Engineer: The target is isopentenyl-diphosphate Delta-isomerase from Tessaracoccus.

Target sequence: MTAPHDLSSPTDDAAVGLNVILVDDDNNVLGTAPKLSVHTDATPLHRAFSCHVRNSDGLWLMSRRAITKLTWPGVWTNAFCGHPDLGEDPTDAIVRHGRAELGIDVDASALRLALPEFRYRAVDDSGVVENEICPVWLLDADLAPSPRADEVAAFDWVGTEALDRIVDDAPFLISPWAVLQWRQLRTLGLTR

Starting minibinder: MTEEEKRKIYLKLLIKLAVKYKYYKEERKEAIKKGEPKSEIEYLSEQIAAVSEAIFQIMQKLL

Analyst: All structures and binding changes here are computed predictions, not lab measurements.

Engineer: For binding to the target, is K22H, in the binder's first helix, an upgrade or a downgrade?

Analyst: A predicted upgrade, so it becomes the baseline, the design we build on and compare against. Histidine is shorter than lysine and mostly uncharged, but neither holds a steady contact with the target here, so the contacts don't explain the gain.

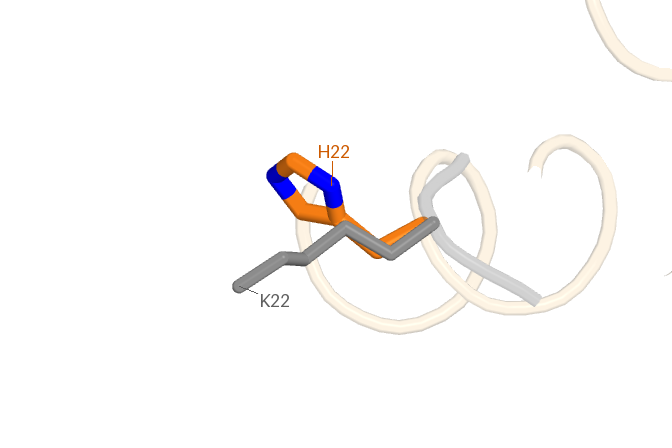
K22H, with the old side chain gray and the new one orange; target residues, blue in these close-ups, are too distant to appear. These views use one predicted model apiece and draw its polar contacts as dashes; the text counts only contacts that most of the models share.

Engineer: What happens to binding with F56M, in the second helix?

Analyst: It likely drops sharply, and the baseline stands. Binder F56 sits against target M62, W76, D156, V158 and I166, a mostly hydrophobic patch. With methionine, the binder can't be placed reliably. A flexible chain may be a poor substitute for a broad, rigid ring.

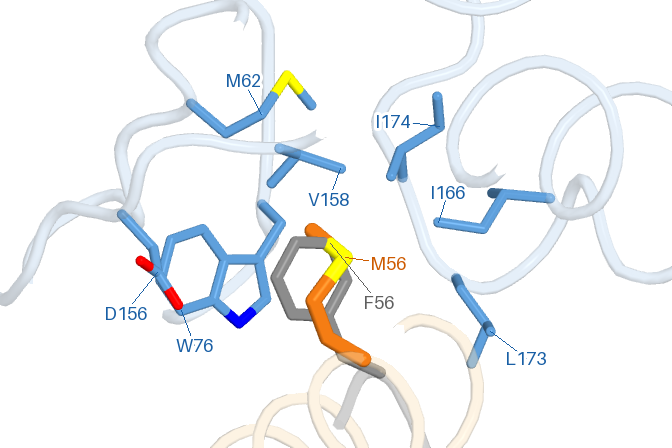
F56M among target residues including M62, W76, V158 and I166.

Engineer: Does E53F/F56T make the association less stable?

Analyst: Yes, far less stable in the prediction, so both mutations are dropped. In the baseline, binder E53 hydrogen-bonds to target W76; the variant has no dependable bound arrangement. Phenylalanine can't make that bond, and threonine is much smaller than F56, but their effects can't be separated.

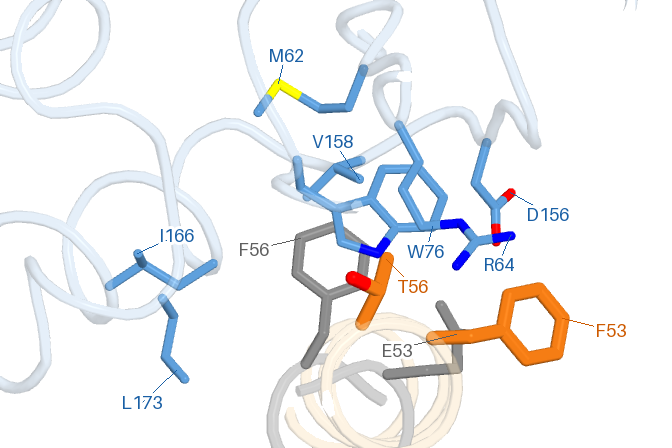
E53F/F56T with target residues including R64, W76 and V158.

Engineer: If Y21F, in the first helix, were the only difference from the baseline, would binding remain the same?

Analyst: No, it is predicted to fall steeply, so tyrosine stays. Binder Y21 rests on target F172 and hydrogen-bonds to its backbone. Phenylalanine lacks the hydroxyl, and no convincing complex emerges, which suggests this baseline depends on that bond.

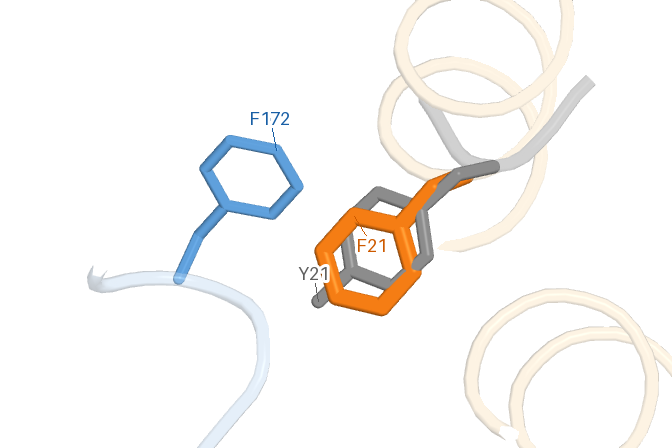
Y21F beside target F172.

Engineer: Would you classify K25L as affinity-enhancing, affinity-reducing or neutral?

Analyst: Affinity-reducing, as modelled, and it isn't kept. K25, on the binder's first helix, forms a salt bridge with D125 in a target loop. Leucine finds no lasting contact, and the binder sits differently. The charge pair may help set its orientation.

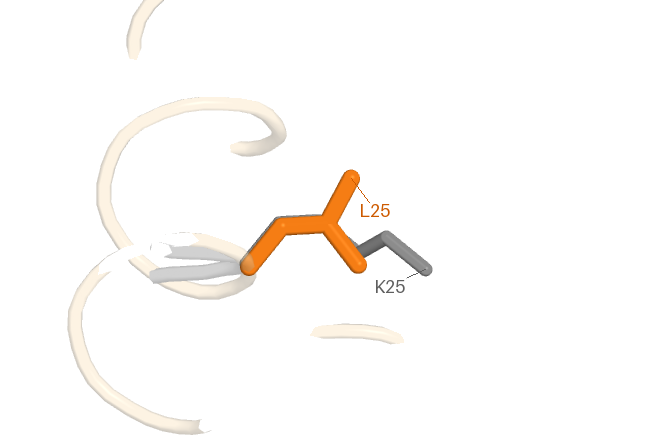
K25L, with the old binder laid onto the new pose and no target residue near enough to draw.

Engineer: Is L63A, at the binder's C-terminus, an upgrade or a downgrade?

Analyst: A large predicted upgrade, and the new baseline. Leucine lies against the target's helical residues E161, A162 and R165; alanine keeps E161 and A162. Elsewhere, binder F56 gains target L173, while binder A49 loses target G74. A smaller end residue may let the second helix settle more favorably.

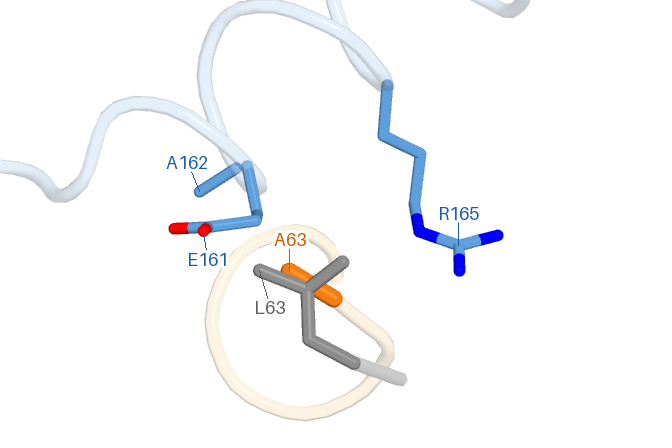
L63A beside target E161, A162 and R165.

Engineer: What happens to binding with H22E?

Analyst: It likely goes down, so histidine stays. Neither residue steadily touches the target. Binder F56 loses target D156 and L173, while binder A49 and E53 gain packing on target G74 and W76, respectively. The effect may be indirect, but its cause is unclear.

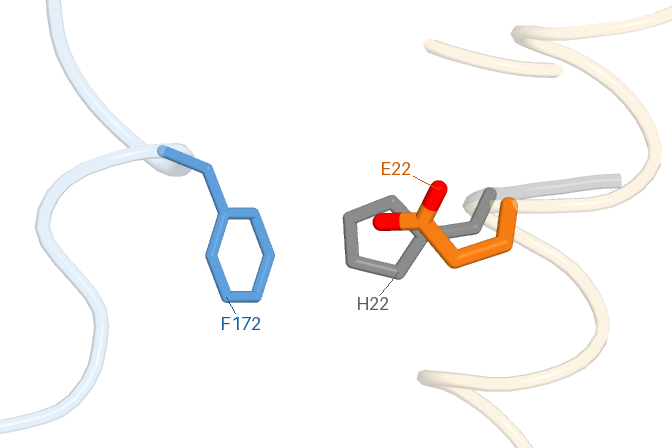
H22E near target F172.

Engineer: Does K25R/M59F make the association less stable?

Analyst: No, it is predicted to become more stable, and both mutations join the baseline. Binder R25 keeps the salt bridge to target D125 and adds packing against it. On the second helix, F59 retains methionine's contacts with target R165 and I166 and extends to D169, A170 and L173, though binder F56 loses target D156. Both larger side chains cover more surface, and either could account for the gain.

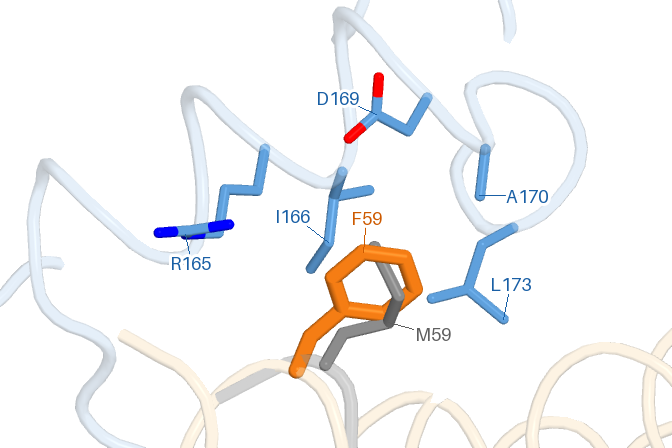
M59F with target R165, I166, D169, A170 and L173.

Engineer: If E46A/S52A, both in the second helix, were the only difference, would binding remain the same?

Analyst: No, it is expected to decrease, so the pair is set aside. Binder E46 leans on target I67, which alanine hardly reaches. Binder S52 grazes target R64, G74, W76 and L173, and alanine grazes only L173. Binder R25 also loses its packing on target D125, and binder Q57 its hydrogen bond to target D156, though binder S45 gains target P73. Thinner packing may be responsible, but this step isolates neither mutation.

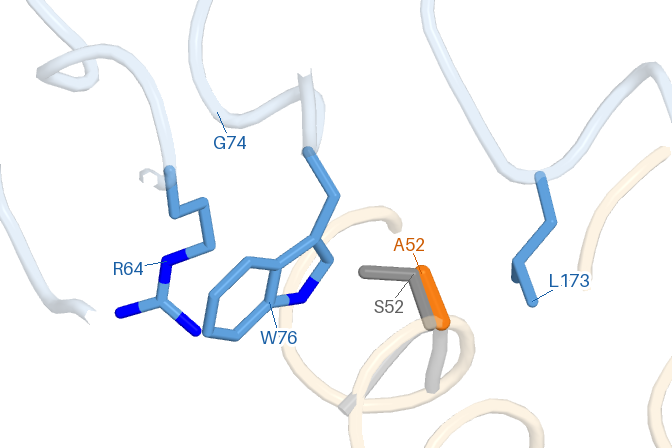
S52A with target R64, G74, W76 and L173.

Engineer: How would you classify the effect of A49G on affinity?

Analyst: Strongly affinity-reducing in the prediction, so alanine remains. Its methyl group, midway along the second helix, fits against target R64 and G74, which glycine only brushes. Binder F56 loses target L173, while binder E53 gains target W76. Glycine probably leaves a gap and may also loosen the helix.

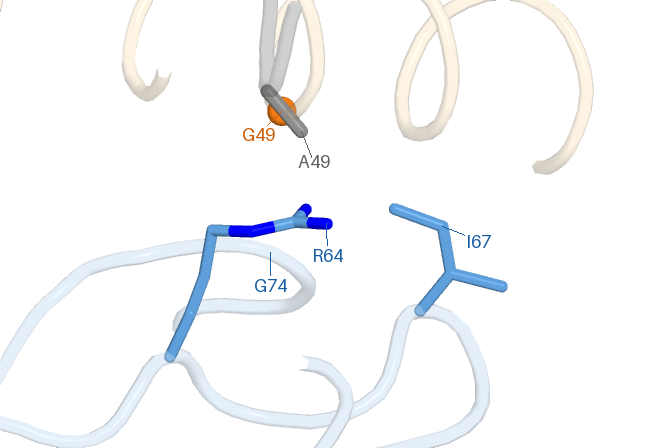
A49G with target R64, I67 and G74.

Engineer: Is Y21F/A49G an upgrade or a downgrade?

Analyst: A large predicted downgrade, leaving the baseline unchanged. Binder F21 still rests on target F172 without the backbone hydrogen bond, and binder G49 again scarcely meets target R64 and G74. Since A49G alone does similar damage, it could be enough to explain this.

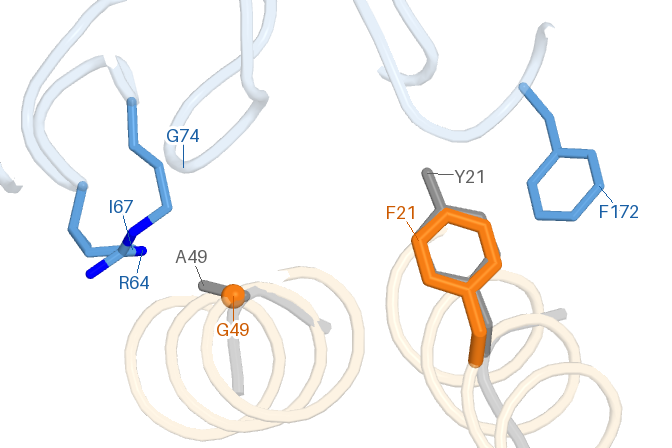
Y21F/A49G with target R64, I67, G74 and F172.

Engineer: What happens to binding with Y21F alone on the current baseline?

Analyst: It likely stays put, and tyrosine is retained. The hydrogen bond goes, but the ring still meets target F172. The same mutation is very costly before L63A and K25R/M59F are in place, so those changes may supply enough support to make the bond dispensable.

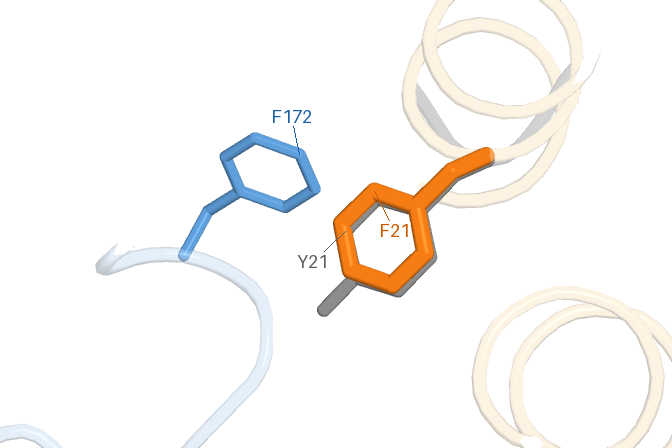
Y21F next to target F172.

Engineer: Does Q60K, near the end of the second helix, make the association less stable?

Analyst: No, computed stability is about the same, and glutamine stays. Lysine replaces a hydrogen bond to target D156 with a salt bridge and packing, and keeps the contact with target V158. Binder F56 also regains target D156. The cost of pulling charged groups out of water may offset their attraction.

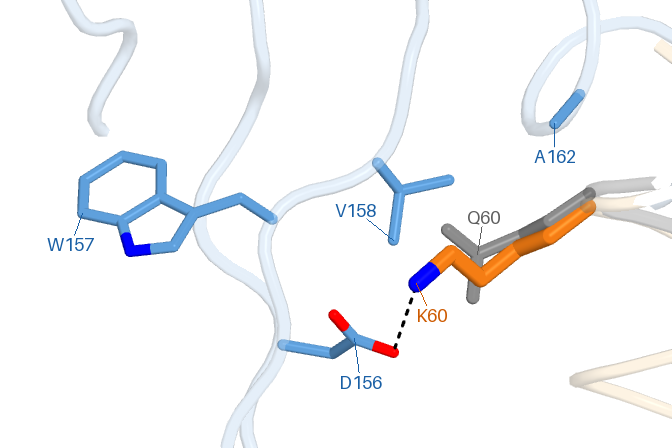
Q60K with target D156, W157, V158 and A162.

Engineer: If Y10W/Y21F were the only difference from the baseline, would binding remain the same?

Analyst: Yes, about the same by prediction, so neither is adopted. Position 10, in the binder's first helix, has no persistent target contact with either ring. Binder F21 again keeps its packing on target F172 and gives up the hydrogen bond, just as it does alone.

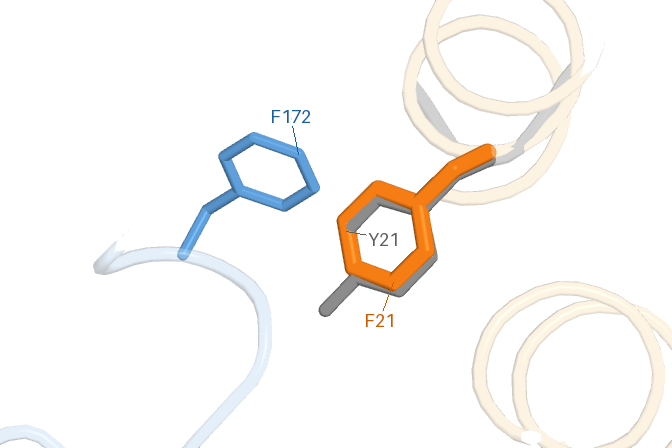
Y21F, from the Y10W/Y21F pair, beside target F172.

Engineer: Is F59R affinity-enhancing, affinity-reducing or neutral?

Analyst: It is modelled as severely affinity-reducing and is discarded. Binder F59 spans target R165, I166, D169, A170 and L173. Arginine holds none of these, and the binder adopts another placement. A positive charge probably fits poorly over the hydrophobic residues and beside target R165, even with D169 nearby.

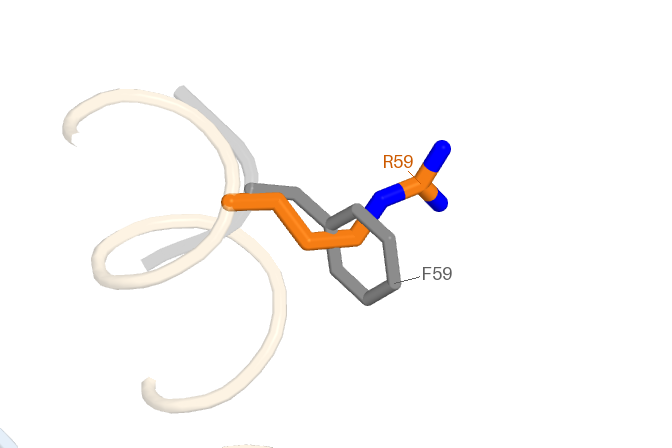
F59R, with the old binder laid onto the new pose and no target residue within drawing distance.

Engineer: Is R28Y, in the first helix, an upgrade or a downgrade?

Analyst: A large predicted downgrade, so arginine stays. Its salt bridge to target D125 gives way to tyrosine packing on D125 and S126. Binder H22, R25 and E42 lose their packing on target F172, D125 and I67, respectively, although binder E53 gains a hydrogen bond and packing with target W76. The acidic loop residue seems better served by a positive charge than by a ring.

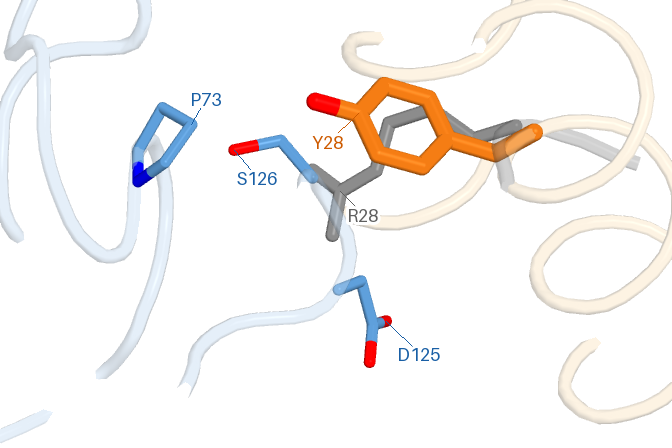
R28Y with target P73, D125 and S126.

Engineer: What happens to binding with F56Y?

Analyst: It likely falls a long way, and phenylalanine is kept. Binder F56 nestles among target M62, W76, V158, I166 and L173, whereas the tyrosine variant yields no trustworthy bound structure. The added hydroxyl may be too bulky or too polar for this hydrophobic site.

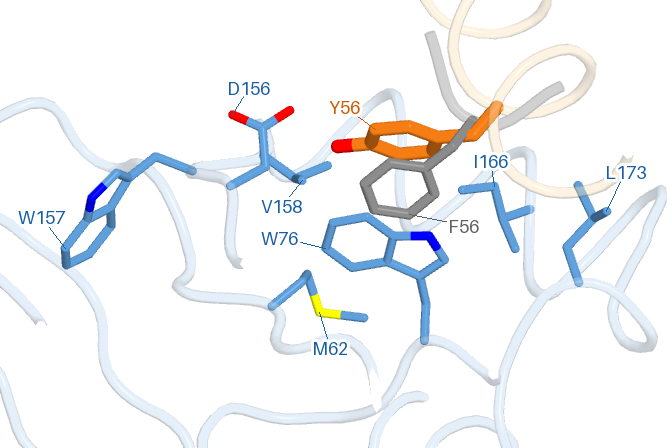
F56Y among target residues including M62, W76, V158, I166 and L173.

Engineer: Does F59Y make the association less stable?

Analyst: No, predicted stability is about the same, and the baseline holds. Tyrosine keeps target R165, I166, D169 and A170 but loses L173. This patch includes charged residues, which may make a hydroxyl easier to accommodate than at binder position 56.

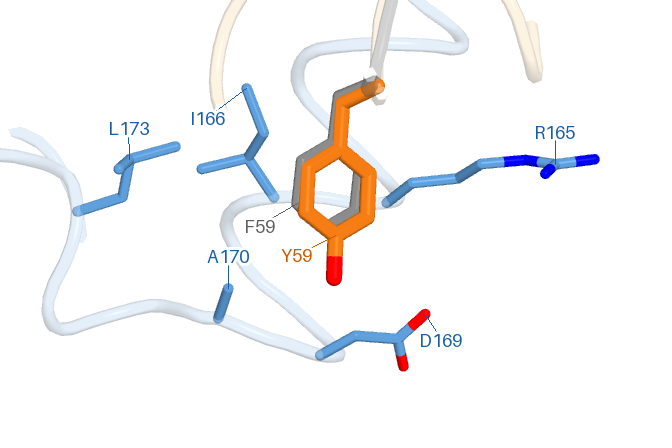
F59Y with target R165, I166, D169, A170 and L173.

Engineer: Which design comes out best overall?

Analyst: The one carrying K22H/K25R/M59F/L63A, which is predicted to bind far better than the start, with a confidently modelled interface.

Final sequence: MTEEEKRKIYLKLLIKLAVKYHYYREERKEAIKKGEPKSEIEYLSEQIAAVSEAIFQIFQKLA

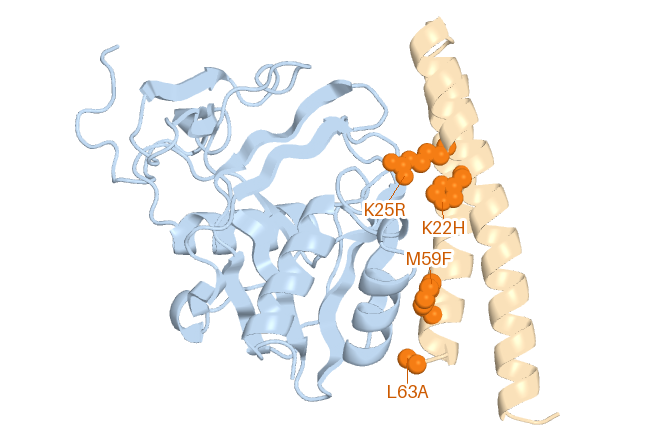
The whole final complex, with the target pale blue, the binder pale orange and the side chains that differ from the start as orange spheres.

Engineer: What does this target want from a binder?

Analyst: The predictions favor aromatic packing from the second helix. Binder position 56 wants phenylalanine against the hydrophobic patch around target W76; both methionine and tyrosine fare far worse. Binder position 59 takes phenylalanine or tyrosine over target I166 and its neighbors, but not arginine. Alanine suits binder position 49, against target R64 and G74, where glycine is best avoided, and it beats leucine at position 63. Trimming binder E46 and S52 together is disfavored.

On the first helix, the predictions favor positive side chains at 25 and 28, facing target D125, over leucine and tyrosine, respectively. Histidine is preferred to lysine or glutamate at binder position 22, for unclear reasons, though it touches target F172 in the final complex. Binder position 21 sets a ring against that same residue, and tyrosine is the safer choice, since its hydroxyl appears dispensable only once the rest of the interface has improved.